Mutations in a minibinder against a DnaB-like helicase domain

The starting design is a 74-residue helical minibinder that rests three of its helices against a DnaB-like helicase N-terminal domain-containing protein from Aliarcobacter butzleri. All structures and binding changes described here are computed, not measured.

Target: MQSPIINMEKTILSSILFDEKQFNLVSNILEASDFLSITHKNIYICMKELFEENKPISEDFIHKKLNDKNIDGQLFDVISTLPITNILVYVKEIKKESIEREIKLLGNKLNNKFDIETIDKILLLRDKLLSLSFCKNRSELDTNVGVRPDAKTEFNRTVKRS

Starting design: MEELKKEFLEIFRELRRRIGNPPIRYLMYYLQQYAEDEERLFRKLAEVLGPEVVERYREEIRKLRELYLKIRAQ

Computed backbone of the complex, before any changes:
Amino acid sequence: MQSPIINMEKTILSSILFDEKQFNLVSNILEASDFLSITHKNIYICMKELFEENKPISEDFIHKKLNDKNIDGQLFDVISTLPITNILVYVKEIKKESIEREIKLLGNKLNNKFDIETIDKILLLRDKLLSLSFCKNRSELDTNVGVRPDAKTEFNRTVKRS
Amino acid sequence: MEELKKEFLEIFRELRRRIGNPPIRYLMYYLQQYAEDEERLFRKLAEVLGPEVVERYREEIRKLRELYLKIRAQ
């Protein structure tokens, strides 16, 4: 039985294996700790290491790098999961769930002992959540326009400010 | 079960080395869709990869199909 999050993790990994350019898309956002599955976490760590070594991100290089007796079954499960062309939506969802888990753990920590450092960490995580929950603005530009709006203008985006 | 998956991956890896990443992606896609209909699978693969590629690797593709079905059936 698989949770929706586990399926999203497999989809992300499969999509990278079948189009490694997608790793570049998410490597600044997605951290190994964002993965709920230890198996998927270890595969992603391996992908990061291969990328840093300028080696192909492929199942055979991952197989060589991971010394896990169950790696064949794990890699089969990933490559048999249907890839998608833009994994960013799934990555944001995985990241959101990871941040929420971390906030809950820090909240439990506050129950045991009040600590300003813990509150500062929660506030940082809240800011990250807000930046991921971006749908309410819908001001993100399609990459075809080539320019992100900023505070000064956007075109259609200079819509009326009255 | 692990042995079947290992054998699948060995053939998958070898075939990917020979035909490349876009072709192997199409193979996995159509295998998932048409594994139980071998005639349709090969027809779709011939449309996408070209009949010459499919004929050259017919045995490997057939073996991947057999392994996939065994793994899925458990």

On binder helix 1, F8, L9 and F12 lie against a hydrophobic patch formed by target F18, F76 and I79, while K5, R13 and R16 make salt bridges with the target's acidic D77, E59 and D60. Helix 2 covers target F18, S80 and L82, and helix 4 reaches target F76. Each variant is built on and compared with the best design so far, called the reference. Mutations always refer to the binder.

The predicted affinity of R13E/R25K trails that of the reference. Binder R13 bridges to target E59, whereas glutamate hardly reaches E59 or D60, plausibly because like charges repel. K25 keeps the arginine's packing on target F18 and adds a backbone hydrogen bond there, but the pose shifts and binder F12 and M28 leave that ring.

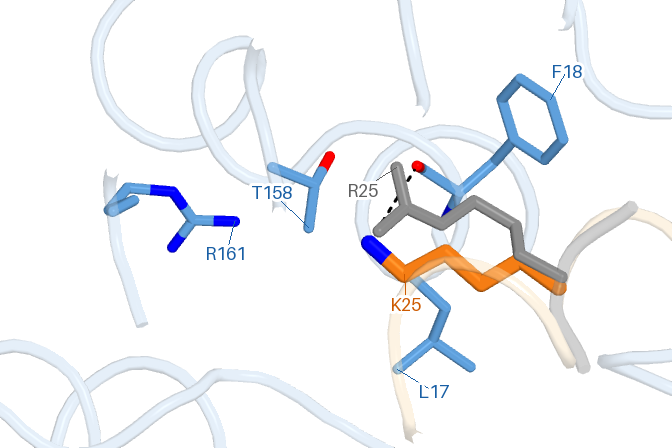
R25K near target L17 and F18, with the old binder laid onto the new pose, the old side chain gray, the new one orange and target residues blue. Here and below, any dashes link polar atoms that lie close in one sampled model; the description keeps to bonds found in a majority of the models.

For L9W/R25A, the modelled consequence for complex formation is a large loss. No reliable pose emerges. Tryptophan may be too bulky for the leucine's place among target E59, D72 and I79, and alanine is probably too short to cover target F18.

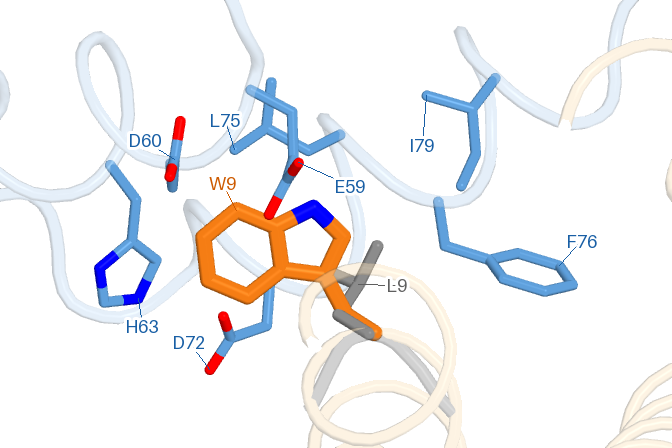
L9W laid onto the earlier pose, near target E59, D72 and I79.

F8G has a favorable predicted binding outlook and becomes the reference. The phenylalanine packs on target F76 and I79, while glycine only grazes F76. Binder L9 moves from target I79 to F76, K5 adds packing on target D77, and R13 switches its salt bridge from target E59 to D60. Removing the ring may let helix 1 settle more comfortably.

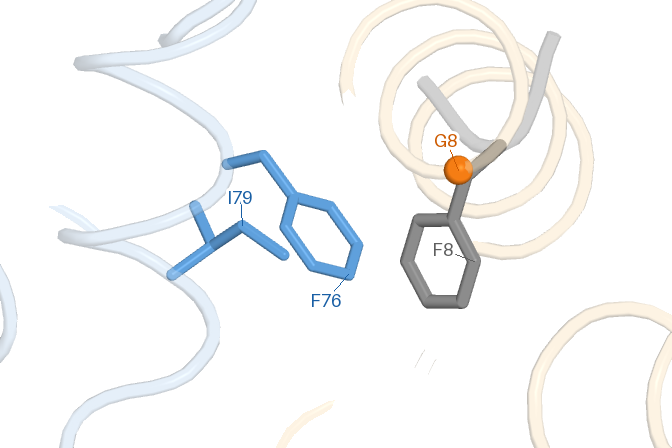
F8G beside target F76 and I79.

Against this reference, K5Y/R13N/R16E is predicted to make a much poorer binder. The model cannot place it with confidence. The three original side chains form salt bridges with target D77, D60 and E59, respectively, so exchanging them for two neutral residues and an acid probably destroys the charge match.

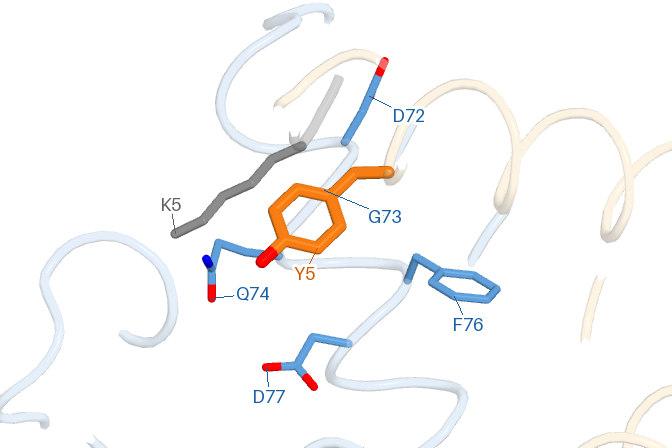
K5Y near target G73, F76 and D77.

E2Q/F12W is expected to lower affinity for the target. Position 2 makes little contact with either side chain. Binder F12 sits on target F18, E59 and I79, but the larger tryptophan lies on D72, L75, F76 and I79 in a shifted pose. Binder K5 loses its packing, suggesting that the bigger ring displaces helix 1.

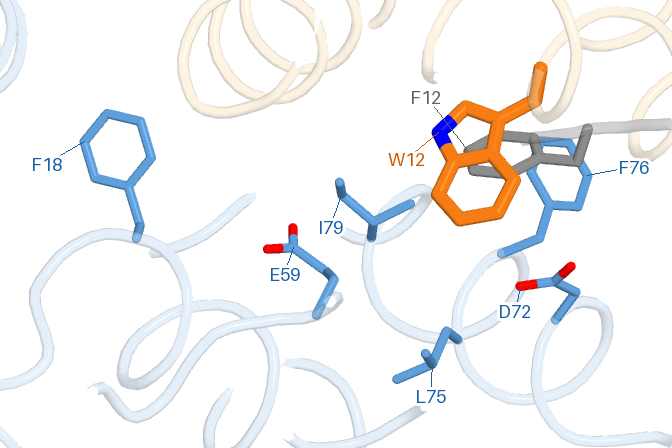
F12W among target F18, E59, L75, F76 and I79.

The computed affinity of F12K/Q33L falls far below that of the reference. No dependable pose is found. Binder Q33 only brushes target L82, so the likelier cause is the flexible, charged lysine replacing a ring that covers target F18 and I79, though the mutations are not tested apart.

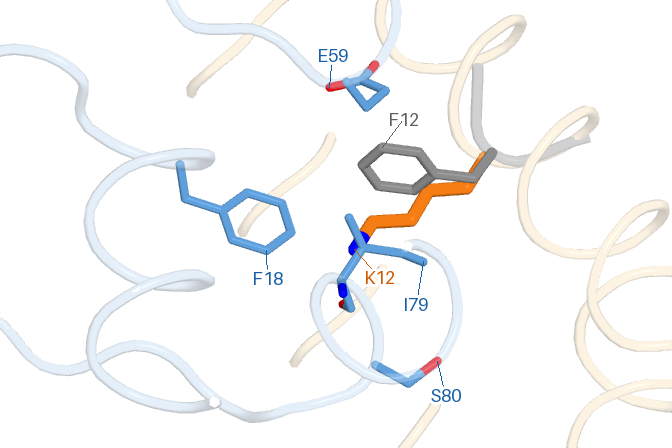
F12K laid onto the earlier pose, near target F18, E59 and I79.

E2L/M28I brings a large predicted loss in complex formation. Leucine, like the glutamate before it, stays at the fringe near target N70 and G73. Binder M28 packs on target F18, whereas the shorter isoleucine makes only glancing contact with F18, I79 and S80. Binder Q32 also loses its packing on target L82.

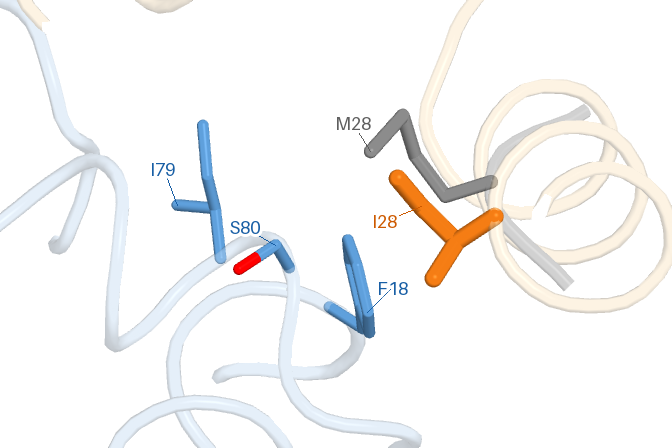
M28I near target F18, I79 and S80.

The binding outlook computed for R25A/I71L is strongly negative. This variant has no trustworthy pose. Alanine removes the long side chain lying on target F18 and P83, and leucine reshapes the one on target F76. Both variants containing R25A lose their pose, which suggests that position 25 needs length, although each carries a second mutation.

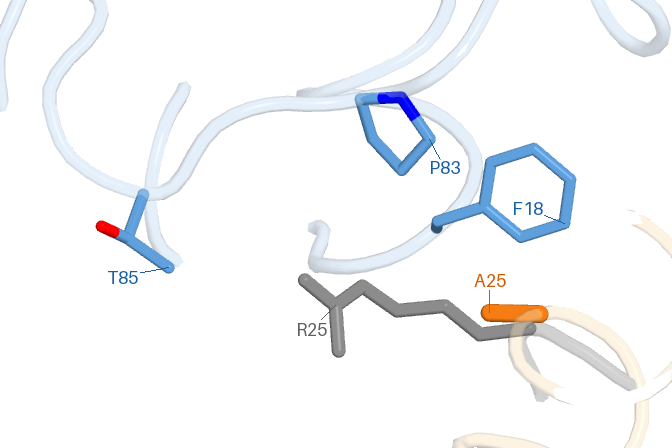
R25A laid onto the earlier pose, near target F18 and P83.

M28I alone is predicted to leave the binder much poorer than the reference. Isoleucine packs on target S80 and L82 instead of F18, and binder F12 loses its hold on target F18 and E59. This mutation is thus sufficient for a large loss, perhaps because a β-branched side chain lacks methionine's reach and flexibility.

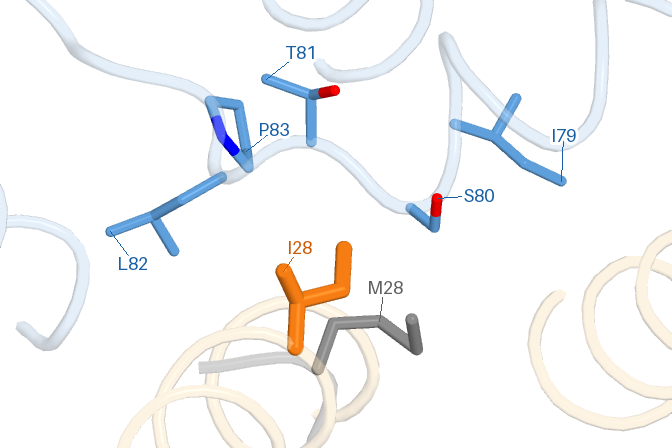
M28I near target S80 and L82, with the old binder laid onto the new pose.

K5H/F12V/R13I is expected to reduce affinity sharply. Histidine keeps the packing on target G73 and F76 but not the salt bridge to D77. Valine holds target I79 and adds F76 while giving up F18 and E59, and isoleucine touches target D60 and H63 without a charge to offer. The pose shifts, plausibly because two salt bridges and a ring disappear together.

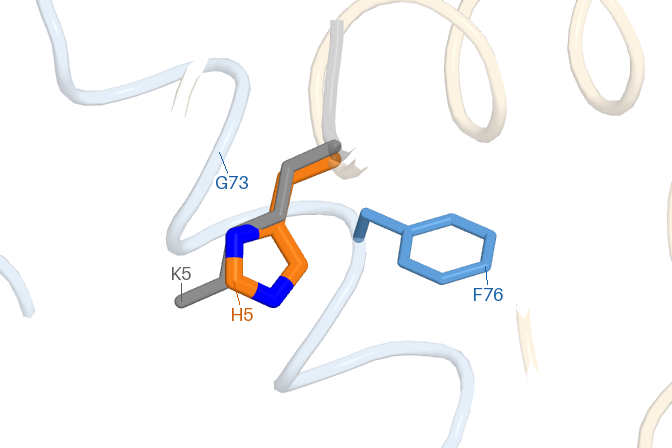
K5H beside target G73 and F76, with the old binder laid onto the new pose.

The modelled affinity of L9I/L64W is far lower than that of the reference. Its placement on the target is unresolved. Both original leucines pack on target F76, and L9 also meets target D72 and L75. Branching near the backbone at 9 or added bulk at 64 could spoil that fit.

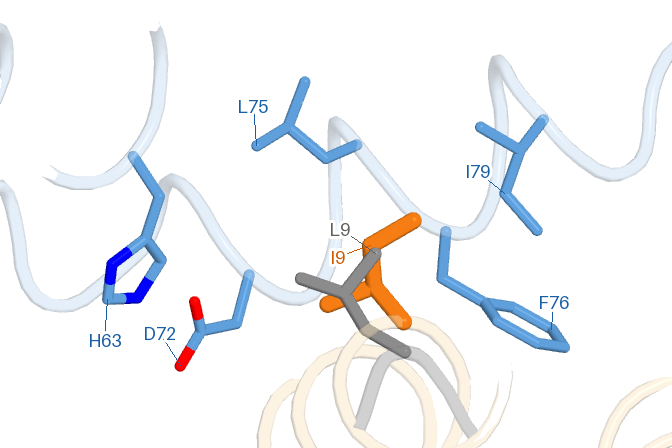
L9I laid onto the earlier pose, near target D72, L75 and F76.

For F12E/Y29F, the computed effect on complex formation is a large loss. Glutamate still touches target I79 but puts a negative charge beside target E59, and binder R13 loses its salt bridge to target D60. F29 keeps the tyrosine's contact with target L82 and adds P83, so repulsion at 12 seems the likelier cause.

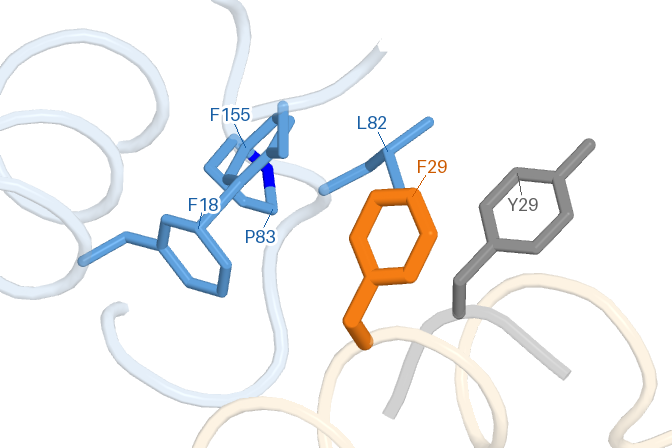
Y29F near target L82 and P83.

The predicted binding outlook for L9M/Y29F is positive, and both mutations are carried forward. Methionine keeps the leucine's contacts with target D72, L75 and F76 and extends to E59 and I79, as suits a long, flexible chain. F29 again covers target L82 and P83. The pose shifts, with binder R13 bridging to target D72 and F12 leaving target F18. Neither mutation can be credited separately.

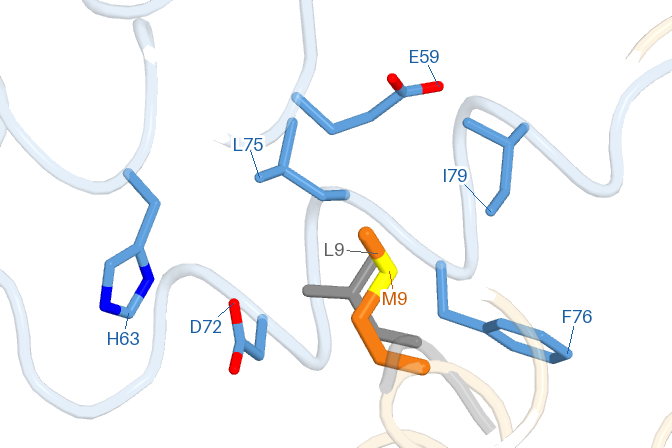
L9M among target E59, D72, L75, F76 and I79.

Compared with the new reference, R25H/F29Y/Y68W is predicted to bind far more weakly. Histidine stays on target F18, but the arginine's salt bridge to target E59 becomes a hydrogen bond, and its bond to the L17 backbone is lost. Y29 retains target P83 without L82, and W68 loosens the packing on target S80. These losses may add up.

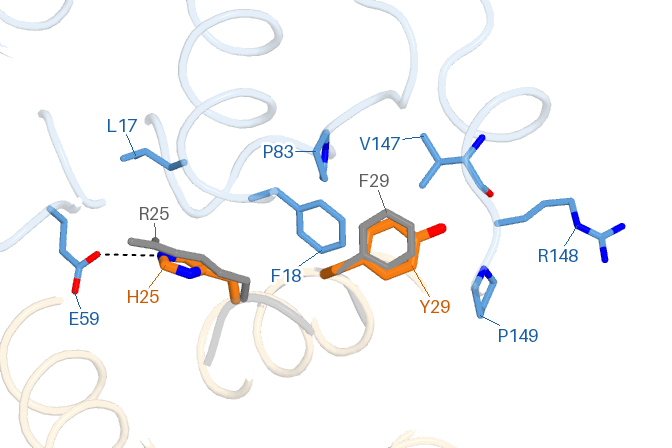
F29Y and R25H near target L17, F18, E59 and P83, with the old binder laid onto the new pose.

I71E is expected to lower affinity greatly. The isoleucine on helix 4 packs on target F76, whereas glutamate sits against target D77. Trading a hydrophobic contact for neighboring negative charges probably explains the result. Binder R25 also loses its salt bridge to target E59.

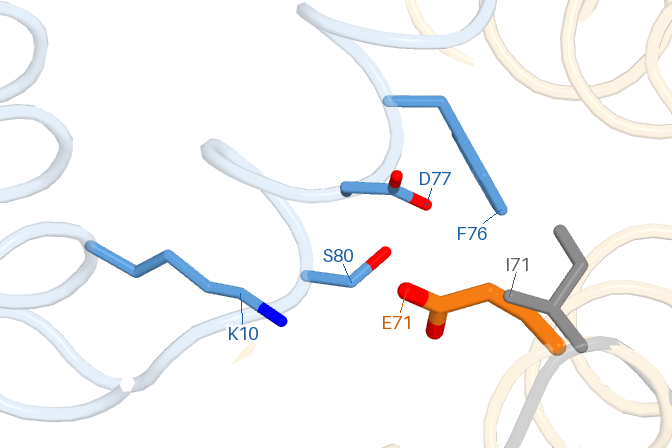
I71E near target F76 and D77, with the old binder laid onto the new pose.

The predicted affinity of K5L/F12Y lags far behind that of the reference. Leucine remains on target G73 and D77 but gives up the salt bridge and the packing on F76. Tyrosine keeps the ring's contacts with target E59 and I79, adding F76 and a hydrogen bond to E59. Binder R25 loses its bridge to E59, possibly through competition with the hydroxyl.

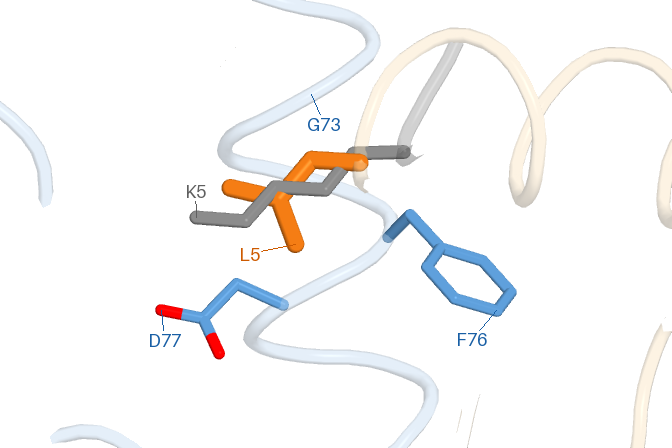
K5L beside target G73, F76 and D77.

K5H/G8L causes a large modelled loss in complex formation. Histidine packs on target D72, G73 and F76 but again makes no bridge to D77. L8 packs on target F76, which glycine hardly touches, yet the pose shifts and binder F29 leaves target P83. Lost charge at 5 and restored bulk at 8 may both contribute.

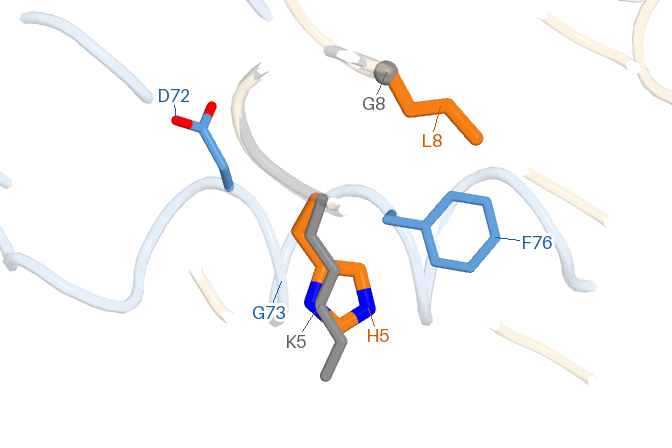
K5H and G8L near target D72, G73 and F76, with the old binder laid onto the new pose.

P22E/R25K/Q32I has a positive computed binding outlook and becomes the reference. Isoleucine trades the glutamine's hydrogen bond to the target L82 backbone for broader packing across S80, T81 and L82. K25 gives up the bridge to target E59 but stays on F18, bonding to its backbone instead of L17's. Position 22 makes no lasting contact before or after. In the shifted pose, binder R13 engages target E59 and H63. The gain belongs to the three mutations together.

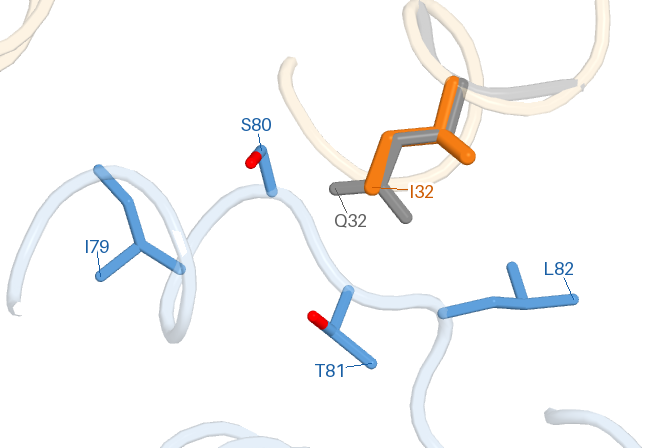
Q32I near target S80, T81 and L82, with the old binder laid onto the new pose.

F12Y alone is predicted to leave binding about unchanged, and the reference is kept. Tyrosine packs on target E59 and I79 as phenylalanine does, despite a shift in pose. This tolerance points toward K5L as the cause of the earlier K5L/F12Y loss, although the backgrounds differ.

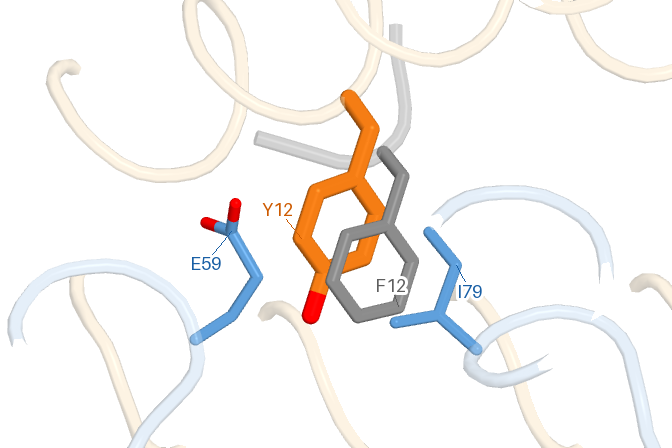
F12Y beside target E59 and I79.

The best design carries F8G/L9M/P22E/R25K/Y29F/Q32I. It has a confidently modelled interface and is predicted to bind far better than the starting design.

Final design: MEELKKEGMEIFRELRRRIGNEPIKYLMFYLIQYAEDEERLFRKLAEVLGPEVVERYREEIRKLRELYLKIRAQ

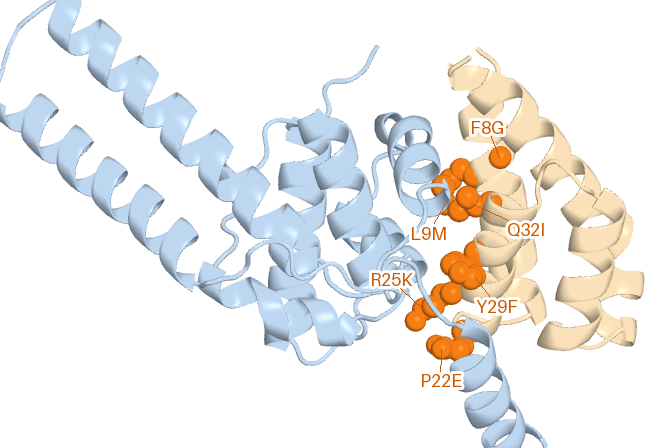
The final complex, with the target pale blue, the binder pale orange and the side chains that differ from the start shown as orange spheres.

The predictions favor a hydrophobic center bordered by positive charge. On binder helix 1, they favor glycine over phenylalanine at 8, flexible methionine at 9 across target L75, F76 and I79, and phenylalanine or tyrosine at 12. Basic residues at binder 5, 13 and 16 complement target D77, D72 and E59. On helix 2, the favored set is lysine at 25 on target F18, methionine at 28 on S80, and phenylalanine at 29 with isoleucine at 32 around L82. Binder L64 and I71 supply aliphatic cover for target F76.

The clearest changes to avoid are isoleucine at 28 and glutamate at 71, each unfavorable on its own. With less certainty, since they occur only in combinations, the predictions also disfavor removing the charge at 5, placing acids at 12, 13 or 16, shortening 25 to alanine, and putting tryptophan at 9, 12, 64 or 68.